The nanobody studied here covers a patch of a DUF3124 domain-containing protein from Bacteroidota. On this surface a short, charged helix runs into a loop that offers backbone hydrogen-bonding groups and a phenylalanine, while neighbouring strands contribute tyrosines.

Target sequence: MRSFVLLLIFAVVSCTEHKDVNTLSTVNWDKRSVGFKIPDSLKAGKTYLSVYSQVYSQSEHTTHDLTATINMRNTSSTDTLYIIKAEYFNTVGKSIRNYAKKPIYIAPMESVAIVIDEHNKEGGTGGNFIFNWKISKLSSNPLFEGVFISTKGQQGLSFVTQGKVID

Starting nanobody: EVQLVESGGGVVQPGGSLRLSCAASGFTIEDYKMYWYRQAAGIERELIASIMVLGHKDYVDSVKGRFTISRDNSENTMYLQMNSLRAEDTGLYYCAAYDPDSDDPLDLYWGQGTLVTVSS

Here is the predicted structure of the unmutated complex.
């Protein structure tokens, strides 16, 4: 009597979890925030990164949705990287959101990822990131890269973009 | 009530060492961002060391390799080990804490400070 009802409940939950488990834990921005004024004496820089929520396929009227992984990499083995701004813009240059509402740290040789789910189409086919960052004057510049994946159907599509220091 | 009490300051010769303590009450230091600031005469208070909730430590260049921030969660106490002290390290040393749930980046809790004098 109770066993039959429990089996039905478990079966329904199991089916929905299989199809819809696509949400991942995001960066804990509050725990990464620094809580102090970043010194003016640090070297400041700006990096642009091209980002794709979609790519054209077959025609200008057909696109594939992508999962985007945006890696922010501290290339220093000794010094802290500070991210002052991590702002995402859509294809027409409209700001979508700033992921670093407060300055955050990235530890030596650490990588922190922003994941944009495949159902999130806000960026379109020509999205953009701007990163404002600060490092010790003797430290090496950070590296920003995008990794884009579609696993829809049996075909896989993956490619990377690399950030370009612009200031 | 949140309280931070610094201790361990004193007079020391150049090249000497001191260990500062910051005893915390009213919160668990493991859950807070914790800082050491110092203030020399005629200068604004400056951040010198930090330890984040996730354990990341950082230092200003002038103290890197000489100072070490740490915490003992069982004693609810933060420390600053200061080695190879120099005359320019003289000043009033403050511990500070930042609630990670706060929306105001200037909403710090402060201790009263402990004086460090480095002189021959």
């Amino acid at each position: 009597m109770r066993s039959f009802v429990l089996l039905l409940i478990f079966a329904v939950v199991s089916c929905t979890e299989h199809k819809d488990v696509n949400t991942l834990s995001t960066v804990n921005w509050d725990k990464r925030s620094v809580g102090f004024k970043i010194p003016d004496s640090l070297k400041a820089g700006k990096t642009y990164l091209s980002v794709y929520s979609q790519v054209y396929s077959q025609s200008e009227h057909t696109t594939h949705d992508l999962t985007a992984t945006i890696n922010m990499r501290n290339t220093s083995s000794t010094d802290t990287l500070y991210i002052i701004k991590a702002e995402y813009f859509n294809t027409v240059g409209k700001s979508i959101r700033n992921y670093a509402k407060k300055p955050i740290y990235i530890a030596p040789m650490e990588s922190v990822a922003i994941v944009i789910d495949e159902h999130n189409k806000e960026g379109g086919t020509g999205g953009n990131f701007i990163f404002n960052w600060k490092i010790s004057k003797l430290s090496s510049n950070p590296l920003f890269e995008g990794v884009f994946i579609s696993t829809k159907g049996q075909q896989g599509l993956s490619f990377v973009t690399q950030g370009k220091v612009i200031d | 009530e949140v309280q931070l009490v610094e201790s361990g300051g004193g007079v020391v010769q150049p090249g000497g060492s001191l260990r500062l303590s910051c005893a915390a009450s009213g919160f668990t230091i493991e859950d807070y961002k914790m800082y050491w600031y110092r203030q020399a005469a005629g200068i604004e208070r400056e951040l010198i060391a930090s330890i984040m909730v996730l354990g990341h430590k950082d230092y200003v260049d002038s103290v890197k390799g000489r100072f070490t921030i740490s915490r003992d969660n069982s004693e609810n106490t933060m420390y600053l080990q200061m080695n190879s002290l120099r005359a320019e390290d003289t000043g009033l040393y403050y511990c500070a804490a930042y609630d990670p749930d706060s929306d105001d980046p200037l909403d710090l809790y402060w201790g009263q400070g402990t004086l460090v004098t480095v002189s021959s």

All structures and outcomes here are computed, and none has been confirmed by experiment. Residues are numbered sequentially along each chain, not by an antibody scheme.

## Mutant 1: Asp58Ile

Asp58Ile, in CDR2, is predicted to bind better than the starting nanobody and becomes the working design. The aspartate hydrogen-bonds to the target's Thr80 and Tyr82, whereas isoleucine rests against its Phe36. Nonpolar contact seems worth more here than hydrogen bonds from a charged group, which is costly to strip of water.

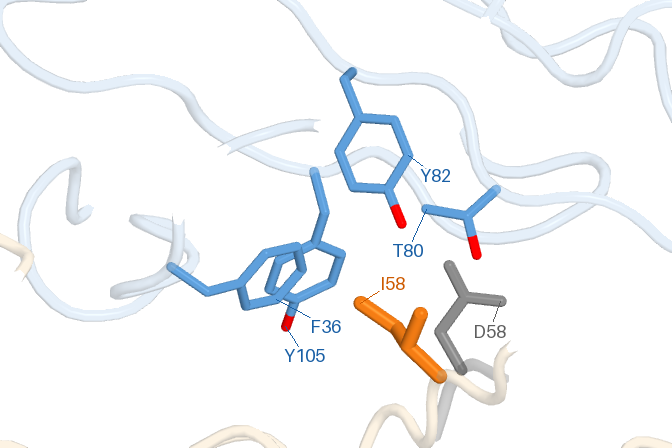
Asp58Ile near target Phe36, Thr80 and Tyr82, with the old side chain gray, the new one orange and target residues blue. The close-ups each come from a single predicted structure, whose polar contacts are dashed; only those that persist from model to model count as bonds in the text.

## Mutant 2: Met52Tyr and Ile58Phe

With Met52Tyr and Ile58Phe, both in CDR2, predicted binding is far weaker. In the working design, Met52 lies against target Val34 and Tyr105, and Ile58 against Phe36. Two rings may crowd this area, but the mutant cannot be placed reliably, so its contacts offer no explanation.

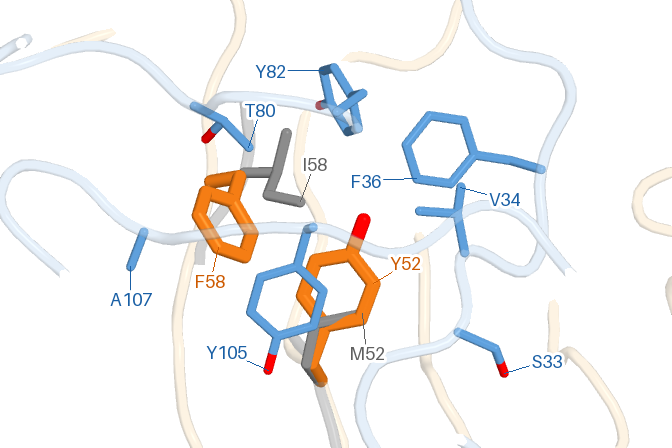
Met52Tyr and Ile58Phe near target Val34, Phe36 and Tyr105.

## Mutant 3: Val53Trp and Ser102Glu

Combining Val53Trp in CDR2 with Ser102Glu in CDR3 weakens predicted binding. Tryptophan meets target Lys31 as valine does, and glutamate, like serine, only grazes target Lys102. The binder's Leu54 loses its contact with Lys31, perhaps displaced by the bulky ring.

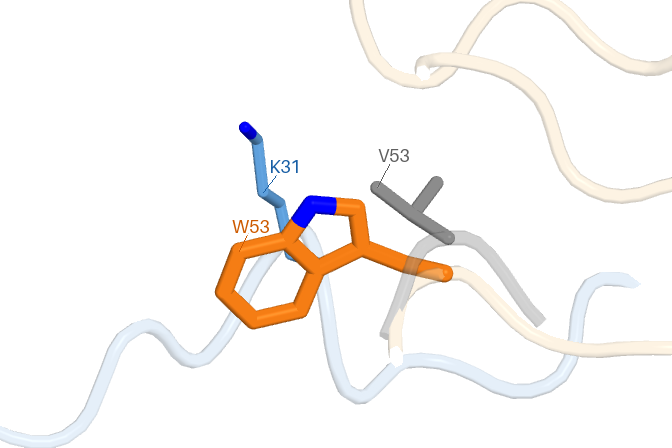
Val53Trp beside target Lys31.

## Mutant 4: Tyr35Trp and Leu108Ile

The mutant carrying Tyr35Trp in CDR1 and Leu108Ile in CDR3 is predicted to bind far worse. Tyr35 hydrogen-bonds to the backbone of target Val34 and Gly35 and lies against Gly35 and Phe36. Tryptophan keeps only the packing against Gly35. Neither residue at binder position 108 touches the target consistently, making the lost tyrosine the likelier cause.

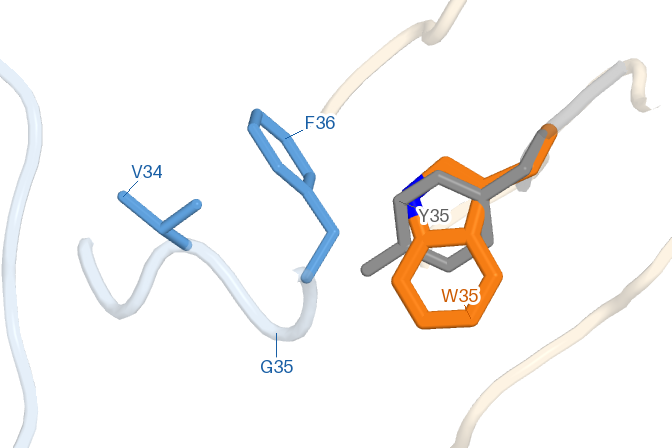
Tyr35Trp beside target Val34, Gly35 and Phe36.

## Mutant 5: Tyr35Ala and Asp103Thr

Predicted binding is far weaker with Tyr35Ala and the CDR3 mutation Asp103Thr. Alanine is too short to make the tyrosine's contacts with the target loop, while threonine gives up just a glancing contact with target Lys102. This again suggests that the tyrosine's ring and hydroxyl matter.

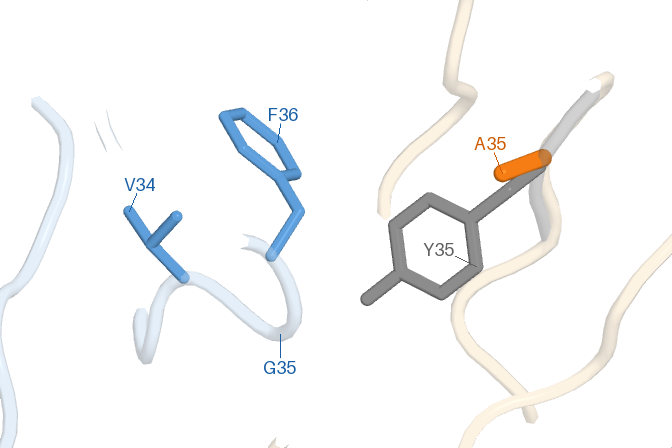
Tyr35Ala beside target Val34, Gly35 and Phe36.

## Mutant 6: Lys33Gln and Met52Phe

Lys33Gln in CDR1, together with Met52Phe, leaves predicted binding about the same, and neither is kept. Lysine's hydrogen bonds to target Asp30 and Ser33 give way to glutamine's with the backbone of Ser33 and Gly35. Phe52 adds contact with target Phe36, but the binder's Ile58 loses that contact and its Tyr35 loses the bond to target Val34. Gains and losses may cancel.

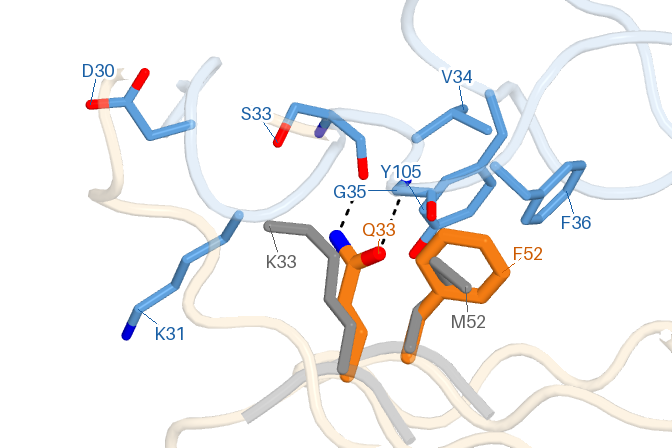
Lys33Gln and Met52Phe near target Asp30, Ser33, Gly35 and Phe36.

## Mutant 7: Tyr98Gln and Pro105Leu

The CDR3 pair Tyr98Gln and Pro105Leu gives weaker predicted binding. Tyr98 rests on target Gly35, which glutamine only skims, and the binder's Tyr35 loses its bond to target Val34. Leucine reaches target Gly35 and Lys102 better than proline does, apparently without making up the difference.

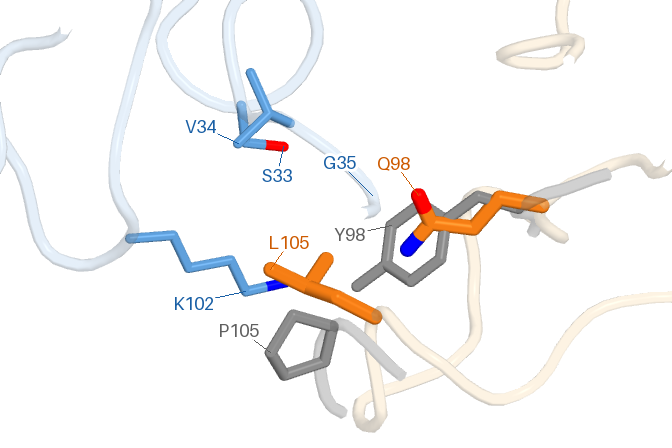
Tyr98Gln and Pro105Leu near target Val34, Gly35 and Lys102.

## Mutant 8: Tyr35Trp and Tyr98Gln

With Tyr35Trp and Tyr98Gln, the nanobody is predicted to bind worse. Tryptophan covers target Gly35 and Phe36 but makes none of tyrosine's backbone hydrogen bonds, and Gln98 hardly reaches Gly35. A new salt bridge between binder Asp103 and target Lys102 seems insufficient to compensate.

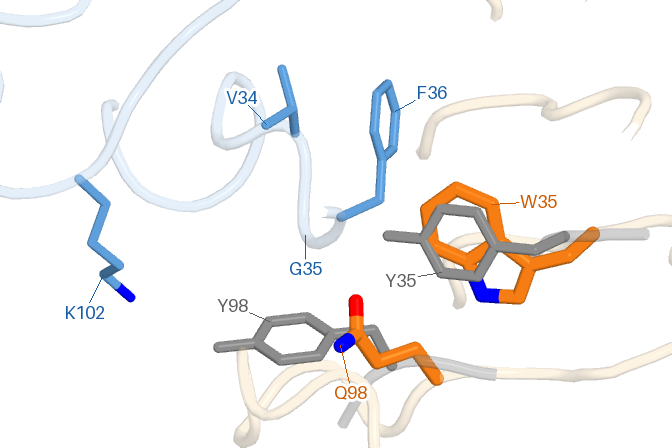
Tyr35Trp and Tyr98Gln near target Gly35, Phe36 and Lys102.

## Mutant 9: Lys33Ser and Tyr98Gln

Pairing Lys33Ser with Tyr98Gln strengthens predicted binding, and both join the working design. Serine gives up lysine's hydrogen bonds to target Asp30 and Ser33. Gln98 now bonds to the target's Ser33 and Gly35 backbone, while binder Tyr37, Pro105 and Leu106 gain contacts.

Glutamine makes no such bonds in the earlier mutants that retain Lys33, so shortening the lysine plausibly opens its path to the loop. A mutation's value can depend on its neighbours.

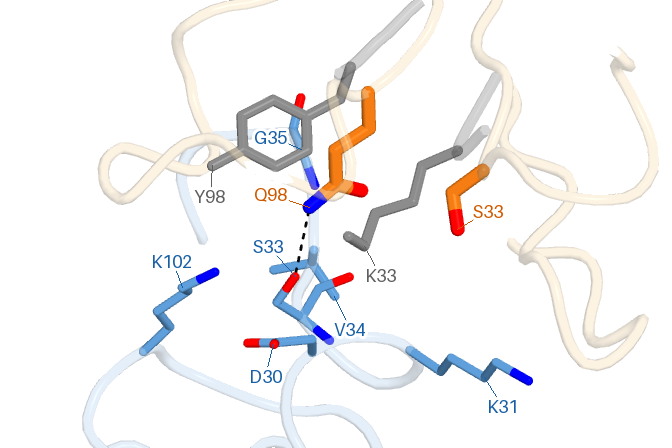
Lys33Ser and Tyr98Gln near target Asp30, Ser33 and Gly35.

## Mutant 10: Met52Phe and Asp101Tyr

Met52Phe with Asp101Tyr in CDR3 is predicted to bind better, and both are carried forward. Phenylalanine keeps methionine's contacts with target Val34 and Tyr105 and adds Phe36, while binder Ile58 shifts to target Thr80 and Tyr82. Asp101 has no stable partner, but tyrosine hydrogen-bonds to target Asn28 and lies against Asp30. Removing a negative charge near that aspartate may also help, though the two mutations' contributions cannot be separated.

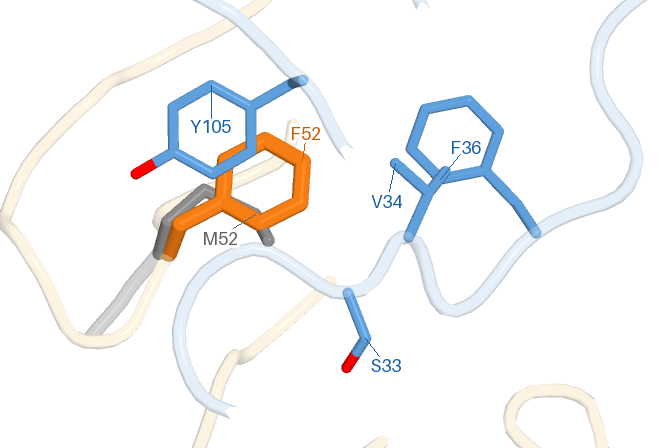
Met52Phe among target Val34, Phe36 and Tyr105.

## Mutant 11: Gln98His and Tyr101Asp

Gln98His and the reversion Tyr101Asp make predicted binding weaker. Histidine still touches target Gly35 but lacks glutamine's hydrogen bonds to the loop. Aspartate loses tyrosine's contacts and sits close to target Asp30, where the like charges probably repel.

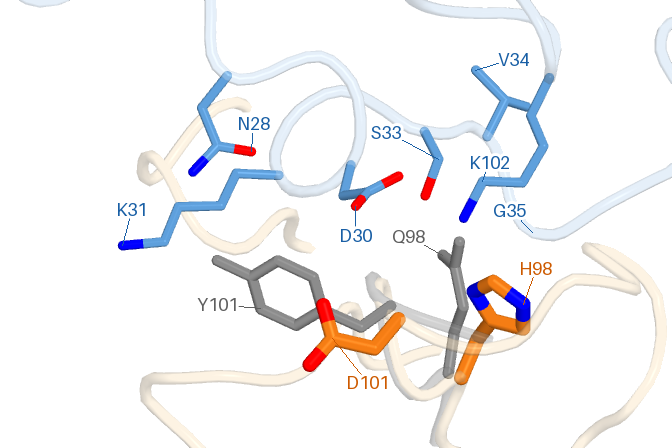
Gln98His and Tyr101Asp near target Asn28, Asp30, Ser33 and Gly35.

## Mutant 12: Phe52Tyr and Leu54Ile

The CDR2 mutant with Phe52Tyr and Leu54Ile is predicted to bind far worse. Tyrosine loses contact with target Phe36, and isoleucine trades target Lys31 for Tyr105. The binder's His56 also loses its hydrogen bond to target Thr80. Both mutants containing Tyr52 fare badly, suggesting that a hydroxyl is unwelcome in this nonpolar spot, although neither tests it alone.

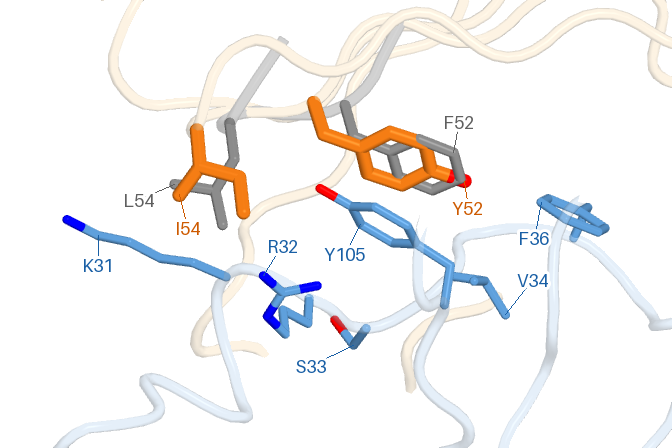
Phe52Tyr and Leu54Ile near target Lys31, Arg32, Phe36 and Tyr105.

## Mutant 13: Ser102Asn

Ser102Asn leaves predicted binding essentially unchanged and is not adopted. Both residues hydrogen-bond to target Lys102 through their own backbone, which probably explains why the side chain matters little in this swap.

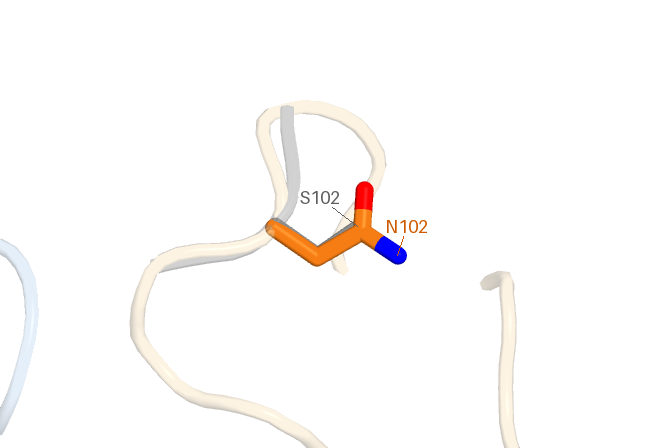
Ser102Asn, with no target residue near enough to be drawn.

## Mutant 14: Val53Ile

With Val53Ile, predicted binding is about the same, so valine stays. Either branched side chain leans on target Lys31. Elsewhere, binder Pro100 gains a contact while Leu54 loses one and Tyr101 loses its hydrogen bond, with no evident net effect.

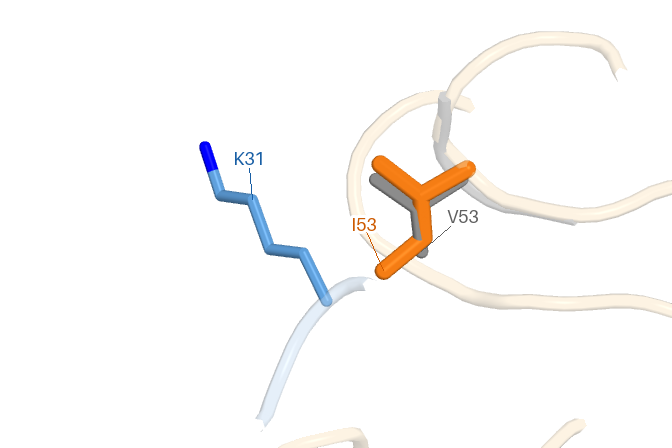
Val53Ile beside target Lys31.

## Mutant 15: His56Thr

His56Thr, in CDR2, is predicted to bind about as well as the working design and is set aside. Histidine hydrogen-bonds to target Thr80 and touches Tyr105, Ala107 and Pro108. Threonine instead bonds to and rests on Tyr105, and binder Lys64 gains a salt bridge with target Asp79. The two arrangements appear comparable.

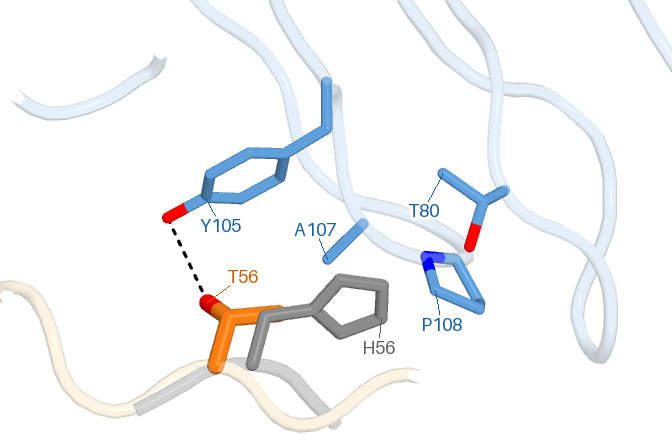
His56Thr near target Thr80, Tyr105, Ala107 and Pro108.

## Mutant 16: Ile58Asn and Gln98Thr

Predicted binding is weaker with Ile58Asn and Gln98Thr. Asparagine replaces nonpolar contact with hydrogen bonds to target Thr80 and Tyr82, echoing the original aspartate. The shorter threonine loses glutamine's bonds to target Ser33 and Gly35. Either change could account for the decline.

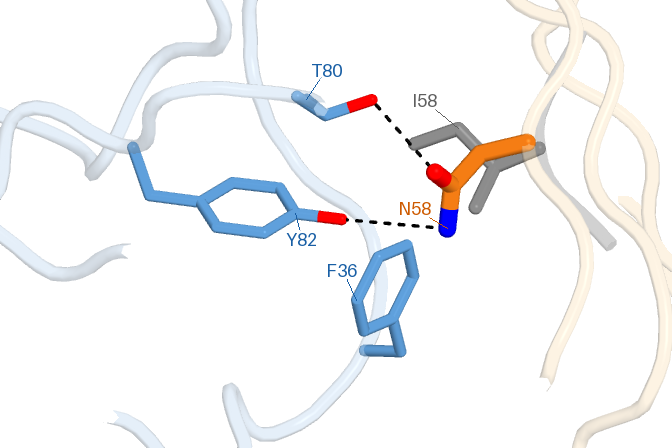
Ile58Asn near target Phe36, Thr80 and Tyr82.

## The resulting design

The best design is mutant 10, which carries Lys33Ser, Met52Phe, Asp58Ile, Tyr98Gln and Asp101Tyr. It is predicted to bind far better than the starting nanobody, and its interface is modelled with confidence.

Final sequence: EVQLVESGGGVVQPGGSLRLSCAASGFTIEDYSMYWYRQAAGIERELIASIFVLGHKIYVDSVKGRFTISRDNSENTMYLQMNSLRAEDTGLYYCAAQDPYSDDPLDLYWGQGTLVTVSS

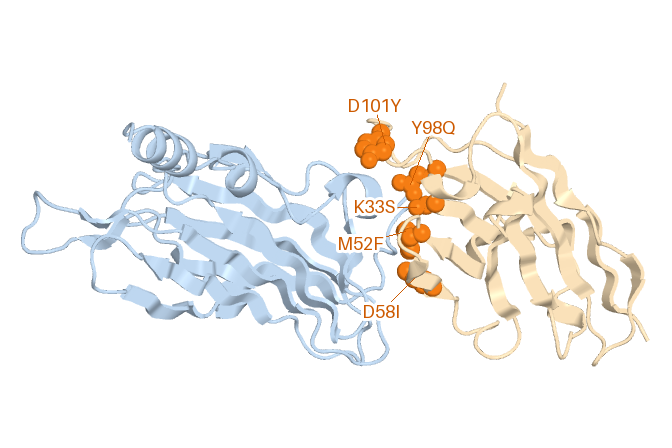
The whole final complex, with the target pale blue, the binder pale orange and side chains that differ from the start as orange spheres.

The predictions favor a binder that hydrogen-bonds to the target loop from Ser33 to Gly35 and covers the nonpolar surface beside it. Binder Tyr35 and Gln98 supply these bonds, the glutamine apparently needing a small neighbour such as serine at position 33. Phenylalanine at 52 covers target Val34, Phe36 and Tyr105, with isoleucine preferred at 58. At 101, facing target Asp30, tyrosine appears preferable to an acid. Binder positions 53, 56 and 102 tolerate modest swaps without predicted gain.

The changes to avoid, inferred mostly from paired mutations, are replacing the binder's Tyr35, adding a hydroxyl at 52, putting a bulky ring at 53, returning to a small polar residue at 58, and exchanging Gln98 for a side chain that misses its hydrogen bonds to the loop.